Substitutions in a Minibinder Against a Maleylpyruvate Isomerase Family Enzyme

The binder covers a mostly helical surface of a mycothiol-dependent enzyme of the maleylpyruvate isomerase family, from Micrococcales. This surface mixes charged, polar and nonpolar side chains and takes in the target's amino terminus.

Target sequence: MAARTDLVTDPAITASLLLARRGQAYFSRKLNELADADFEEPSLLTGWDRRHLIAHVGLNARAVTRLVEWAATGIETPMYSSPAARVEEIAFSATLPPQALRNLSDHAAIHLTVEWRDLPEEAWDHEVRTAQGRVVPVSETVWMRTREVWIHAVDLGNGGRFEDFPSELLDALLADVLRMWDRRREAEGLPLFLLEPLDRVAVTPPAAHPGAVTLRGTAAALTRWATGRGTQGVSTSTGGPAPRAPRWL

Starting binder, 68 residues: MSLFDFSPEQLLQMSKKQQKVLDKMYFALYEYASKDKAKAYKLMKAVPEIEDEEELEELLEEFIEAVE

Folding the sequences together gives this model.
Amino acid sequence: MAARTDLVTDPAITASLLLARRGQAYFSRKLNELADADFEEPSLLTGWDRRHLIAHVGLNARAVTRLVEWAATGIETPMYSSPAARVEEIAFSATLPPQALRNLSDHAAIHLTVEWRDLPEEAWDHEVRTAQGRVVPVSETVWMRTREVWIHAVDLGNGGRFEDFPSELLDALLADVLRMWDRRREAEGLPLFLLEPLDRVAVTPPAAHPGAVTLRGTAAALTRWATGRGTQGVSTSTGGPAPRAPRWL
Amino acid sequence: MSLFDFSPEQLLQMSKKQQKVLDKMYFALYEYASKDKAKAYKLMKAVPEIEDEEELEELLEEFIEAVE
């Protein structure tokens, strides 16, 4: 019985599923290290304690699962019914006792990975719509979830670190942040940021960008900075302090 | 809504016996091919409605047959 093999054979999707599943394991390990009493403590996200963060991560798996089910069935099932419904569901779920929050998180993650496992090869290109209104192939859900589980494992505040992230994840996160900033740069007046990882063979963009801000640090430090999680180990090319990173999402 | 998403109210009100059976169901769903996944999801949705331990165990056995 080939019970646990993904139906998809596309190597790019298979690699992305591995990264998402490793991220879920990383998040689950950090969650399991918390005692129930620790759930009342703040997360590293301003305004959210660990209860809110755990509720958000579990409910995100449910929302992403609705997109995978949409691709599988052809019947539209949105991530959330409205932005207000999302906010209310997180707030209510954050009041659940710790064991119920653990169950929400663990069960929703299993449901999601099972729906990815069982999604037929031909369905992976099916278009769905994200909560922000972007029309994307359902394969994008894998990246959406990867960002959630890896980043929020750090945000739990009990020892997760960007230095634990696989090298390819750091590169993908940096590329994603830069892409999101580029989309908004003109409309929001954002500077052009050029990133120089000290622990990579640099792929240097053209130097002819007046007003660009060049930042240096390890890939992990740059990713921490770019995602708004701190400035340690990052400096400008002239040795000055890193500016505040614009919002990622 | 997902095929078998439990509401926050249902999550709050599940007994320890219901939680244990549901955990085993999720593990089996992950472990096996989920041959009759629609039936499996229907059986999962029944868990909050069953308080009797023997009925829960019978439900779990039926679930295992559906996914294995």

Nothing here rests on measurement; every structure and every effect on binding is predicted. Each round alters the parent sequence, the best design so far, and is compared with it.

1. Against the target, Asp23Asn with Phe27Lys makes for a better predicted binder. In the binder's second helix, Asn23 keeps the hydrogen bond that aspartate makes to target His107, while neither residue at position 27 has a lasting target contact. Binder Tyr41 gains packing against target Glu115. Together the substitutions make the binder less negative, but their contributions cannot be separated. Both enter the parent sequence.

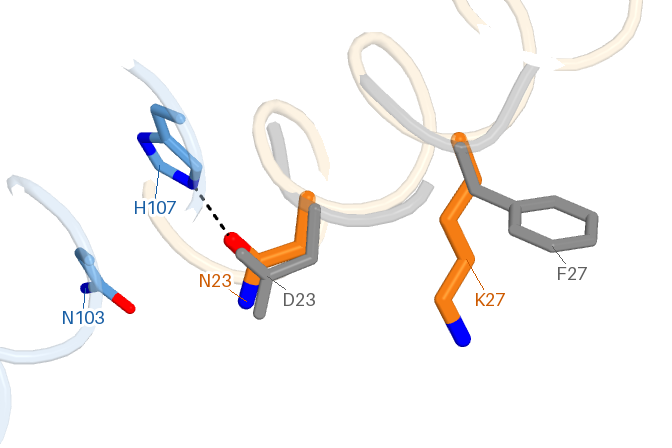
Asp23Asn and Phe27Lys, with old side chains in gray, new ones in orange, and target Asn103 and His107 in blue. Throughout, dashed lines are the polar contacts of just the one model drawn; the text follows the consensus of the predictions, so the two can differ.

2. The bottom line on Leu11Ala with Tyr26Ala is much poorer predicted binding. Position 11, in the first helix, keeps target Leu96 but loses Leu104; position 26, in the second, keeps target His107 but loses Ile110. Binder Leu3 and Tyr41 also lose contacts. Alanine is probably too short to cover these nonpolar patches, and the pair is discarded.

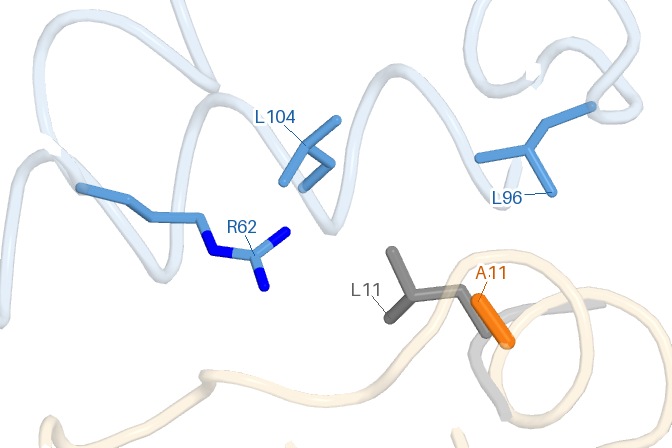
Leu11Ala with target Arg62, Leu96 and Leu104.

3. Under Pro8Lys, modelled binding is worse. Lysine still lies against target Phe92, but binder Leu11 loses target Leu104 and binder Tyr41 loses target His111. Proline's rigid ring may set the start of the first helix in a way that supports more distant contacts. Pro8 stays.

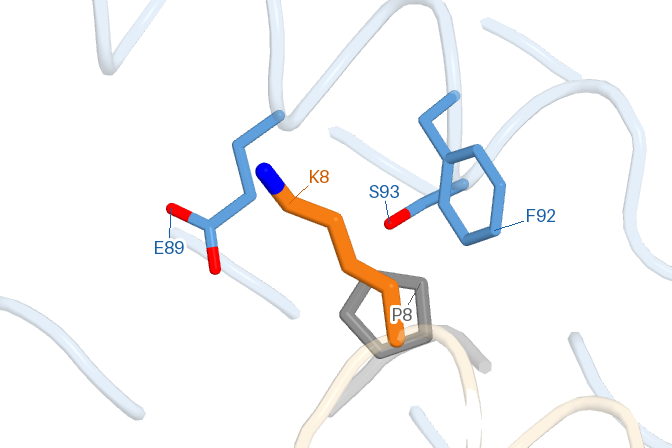
Pro8Lys with target Glu89, Phe92 and Ser93.

4. Phe6Trp brings essentially no change in predicted binding. This loop residue hydrogen-bonds to target Arg62 through its backbone, which either side chain allows. Binder Asp5 loses its salt bridge to that arginine, and binder Leu12 and Tyr41 lose some packing, at no evident cost. The parent sequence stands.

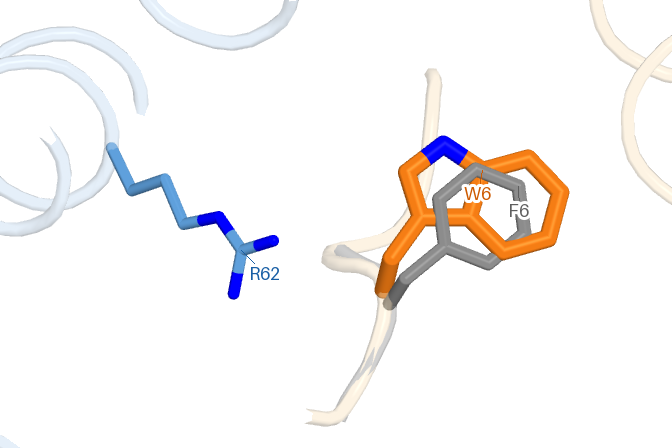
Phe6Trp with target Arg62.

5. Against the target, Glu9His makes for a binder predicted to be about unchanged. Both side chains rest on target Phe92 from the first helix, suggesting that this contact needs no negative charge. Binder Tyr41 loses its packing against target Glu115. The substitution is not kept.

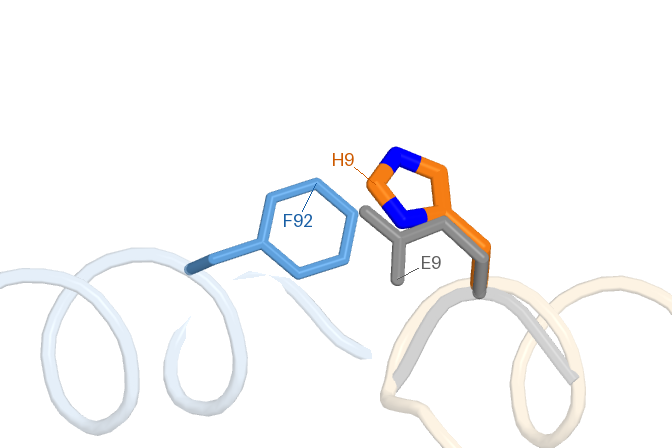
Glu9His with target Phe92.

6. The net result of Tyr30Asp is that computed binding is largely unaffected. This second-helix position trades packing against target Thr113 for a salt bridge with target Arg4, and keeps its backbone hydrogen bond to target Arg117. The new charge pair may offset the missing ring. Tyr30 remains in the parent sequence.

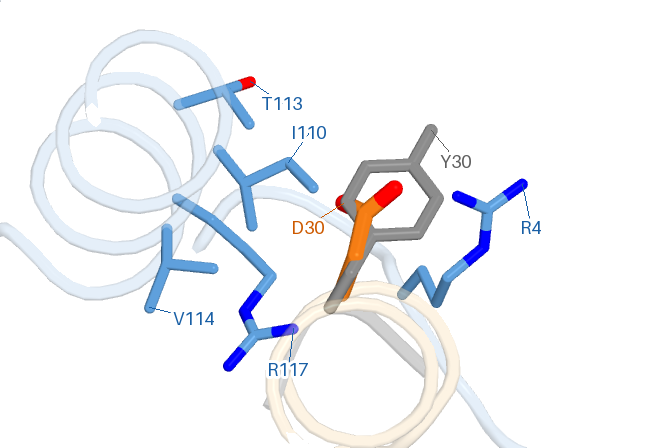
Tyr30Asp with target Arg4, Thr113 and Arg117.

7. Under Lys37Phe with Tyr41Ser, predicted binding is far worse. In the binder's third helix, Lys37 forms salt bridges with target Glu115 and Asp118, while Tyr41 packs against and hydrogen-bonds to target His111 and Glu115. Phe37 only grazes Asp118, and Ser41 holds no consistent contact. Contacts also shift near the binder's amino terminus. Losing both the charge pairing and tyrosine's reach probably loosens the third helix, and neither substitution is kept.

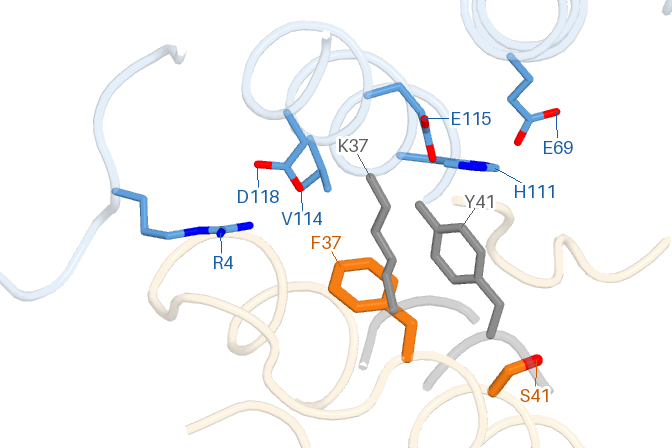
Lys37Phe and Tyr41Ser with target His111, Glu115 and Asp118.

8. Lys37Tyr gives a much worse predicted binder. The variant cannot be placed reliably on the target, so its contacts are unknown. Because binder Tyr41 is left intact, however, replacing Lys37 is by itself enough for a large loss. Both aromatic replacements lack the positive charge that appears to suit target Glu115 and Asp118. Lys37 stays.

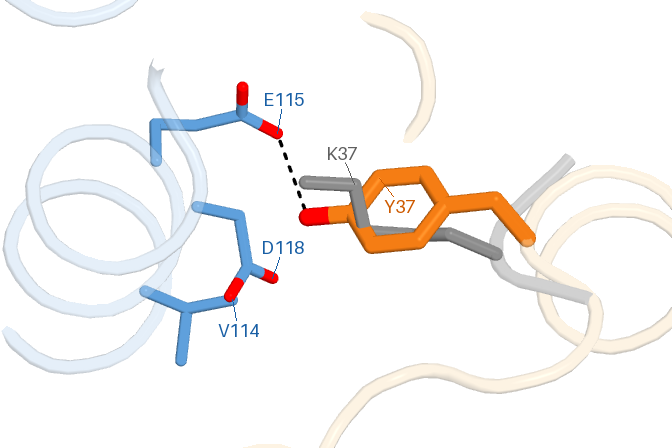
Lys37Tyr with target Val114, Glu115 and Asp118.

9. Against the target, Pro8Asp with Leu29Ala makes for a far worse predicted binder. In the parent sequence, Pro8 meets target Phe92, while Leu29 covers target Val114 and makes a backbone hydrogen bond to target Arg117. The variant's position is too uncertain for its contacts to be read. Lost nonpolar packing at either site could be responsible, and the pair is dropped.

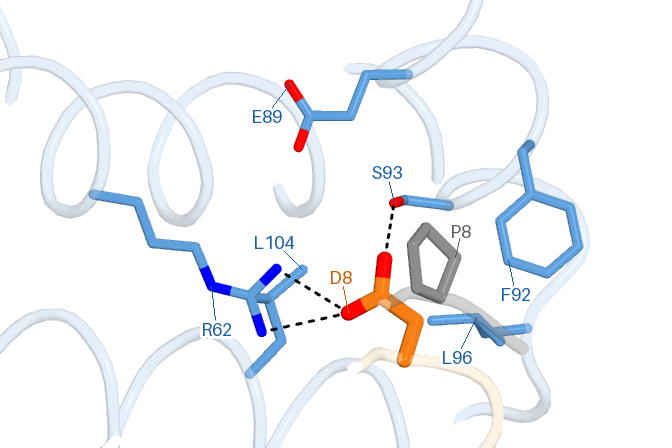
Pro8Asp with target Arg62, Glu89, Phe92 and Ser93.

10. The bottom line on Glu31Leu is little effect on predicted binding. Glutamate only brushes target Met1 and Arg4, and leucine similarly skims target Ala3 and Arg4. So lightly engaged a side chain can apparently be either charged or nonpolar. The parent sequence is unchanged.

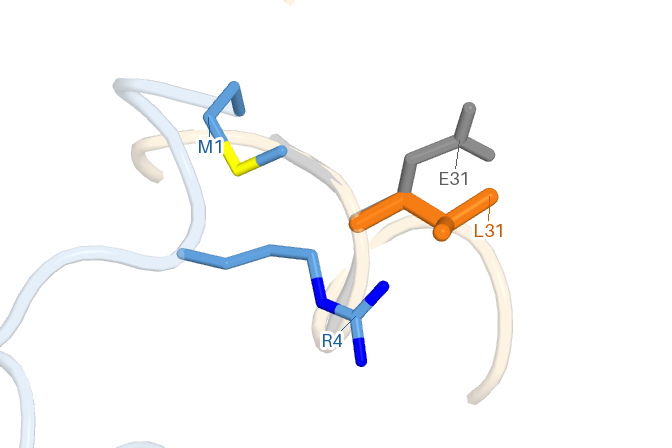
Glu31Leu with target Met1 and Arg4.

11. Under Phe6Ile, modelled binding is better. The backbone hydrogen bond to target Arg62 persists and binder Leu11 loses its packing against target Leu96, so the contacts do not explain the gain. A compact, branched side chain may suit this loop better than phenylalanine or tryptophan does. Ile6 joins Asn23 and Lys27 in the parent sequence.

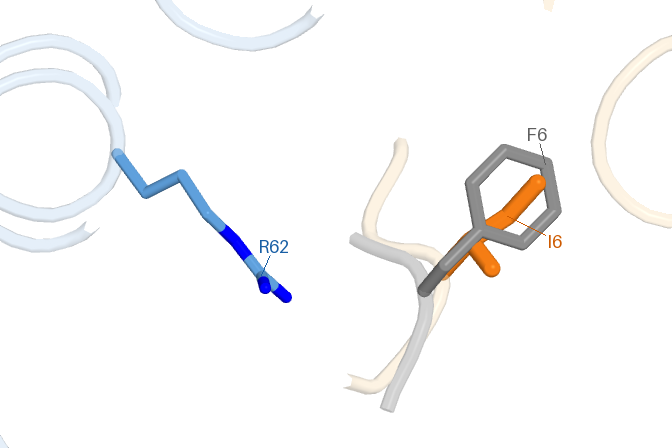
Phe6Ile with target Arg62.

12. Pro8Asp with Leu11Val yields a much worse predicted binder. Pro8 lies against target Glu89, Phe92 and Ser93, whereas Asp8 contacts target Leu96 and forms a salt bridge with target Arg62. Binder Asp5 and Ile6 lose their bonds to that arginine, perhaps because Asp8 competes for it. The shorter Val11 also gives up target Leu104 and only just reaches Asn103. Either substitution could dominate the loss, and neither is retained.

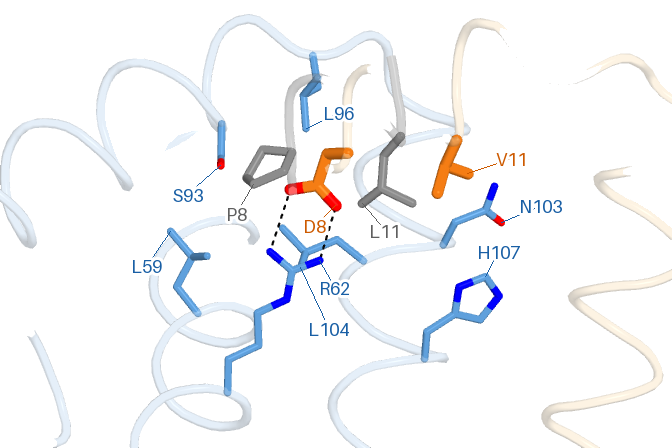
Pro8Asp and Leu11Val with target Arg62, Leu96, Asn103 and Leu104.

13. Against the target, Tyr26Gln makes for a far worse binder in the prediction. Like alanine in round 2, glutamine keeps target His107 but loses Ile110, and here the substitution stands alone. Tyrosine's broad ring seems to span both residues as neither a small side chain nor a flexible polar one can. Tyr26 stays.

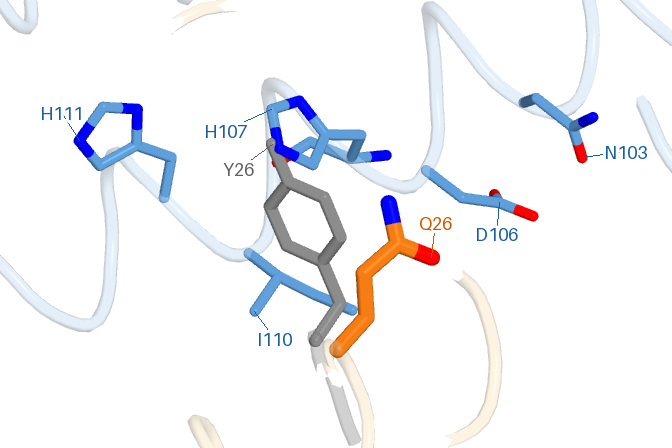
Tyr26Gln with target His107 and Ile110.

14. The net result of Ser7Asn with Leu12Met is about the same predicted binding. Loop position 7 remains at the fringe of target Arg62. Met12 preserves leucine's packing against target Leu96 and Pro97 and adds Phe92, as a flexible nonpolar chain can. The extra contact brings no evident benefit, and the pair is not adopted.

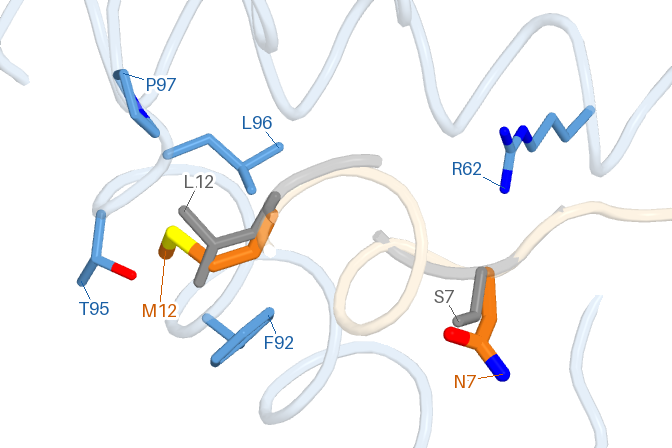
Ser7Asn and Leu12Met with target Arg62, Phe92, Leu96 and Pro97.

15. Under Ser2Asn with Ile6Asp, computed binding is far worse. Ser2 rests against target Arg66 and hydrogen-bonds to target Glu69, while Asn2 has only a backbone hydrogen bond to Glu69. Asp6 keeps the backbone bond to target Arg62 and gains packing and a hydrogen bond with target His107. Placing a charge where nonpolar residues have served may cost more than these contacts return, although Asn2 could also be responsible. The parent sequence stands.

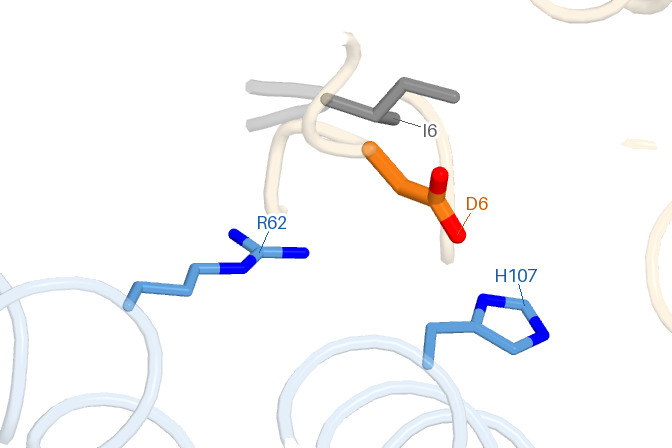
Ile6Asp with target Arg62 and His107.

16. Met1Pro with Tyr32Gln produces no appreciable change in predicted binding. Binder position 1 loses glancing contacts with target Arg66 and Thr77. Loop position 32 loses packing against the target's Met1 but keeps its backbone hydrogen bond to target Arg117, which may matter more than the ring. Neither substitution is carried forward.

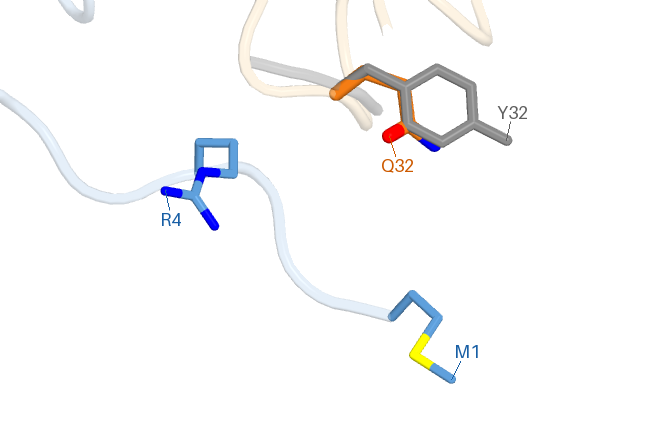
Tyr32Gln with target Met1 and Arg4.

The best design is the product of round 11, carrying Phe6Ile, Asp23Asn and Phe27Lys. It is predicted to bind far better than the starting binder, and its interface is modelled with confidence.

Final sequence: MSLFDISPEQLLQMSKKQQKVLNKMYKALYEYASKDKAKAYKLMKAVPEIEDEEELEELLEEFIEAVE

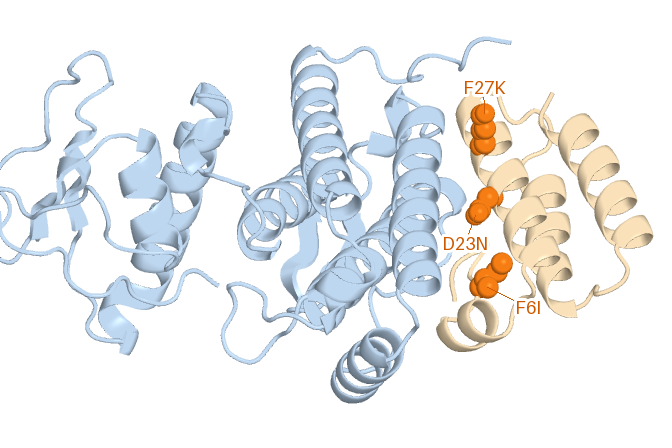
The final complex, with the target in pale blue, the binder in pale orange, and side chains that differ from the start as orange spheres.

The predictions favor three binder residues most directly, since replacing each alone is costly: a positive Lys37 for target Glu115 and Asp118, an aromatic Tyr26 across target His107 and Ile110, and a rigid Pro8 against target Phe92. Paired substitutions suggest, less firmly, keeping binder Leu11 against target Leu104, binder Leu29 against target Val114, and binder Tyr41 beside target His111 and Glu115.

They also favor isoleucine over aromatic residues at binder position 6, and Asn23 together with Lys27. Binder positions 1, 7, 9, 12, 30, 31 and 32 tolerate the substitutions tried, without gain. The changes to avoid are an aromatic residue in place of Lys37, loss of the ring at position 26, a charge at position 8 and, more tentatively, aspartate at position 6 or shorter side chains at positions 11, 29 and 41.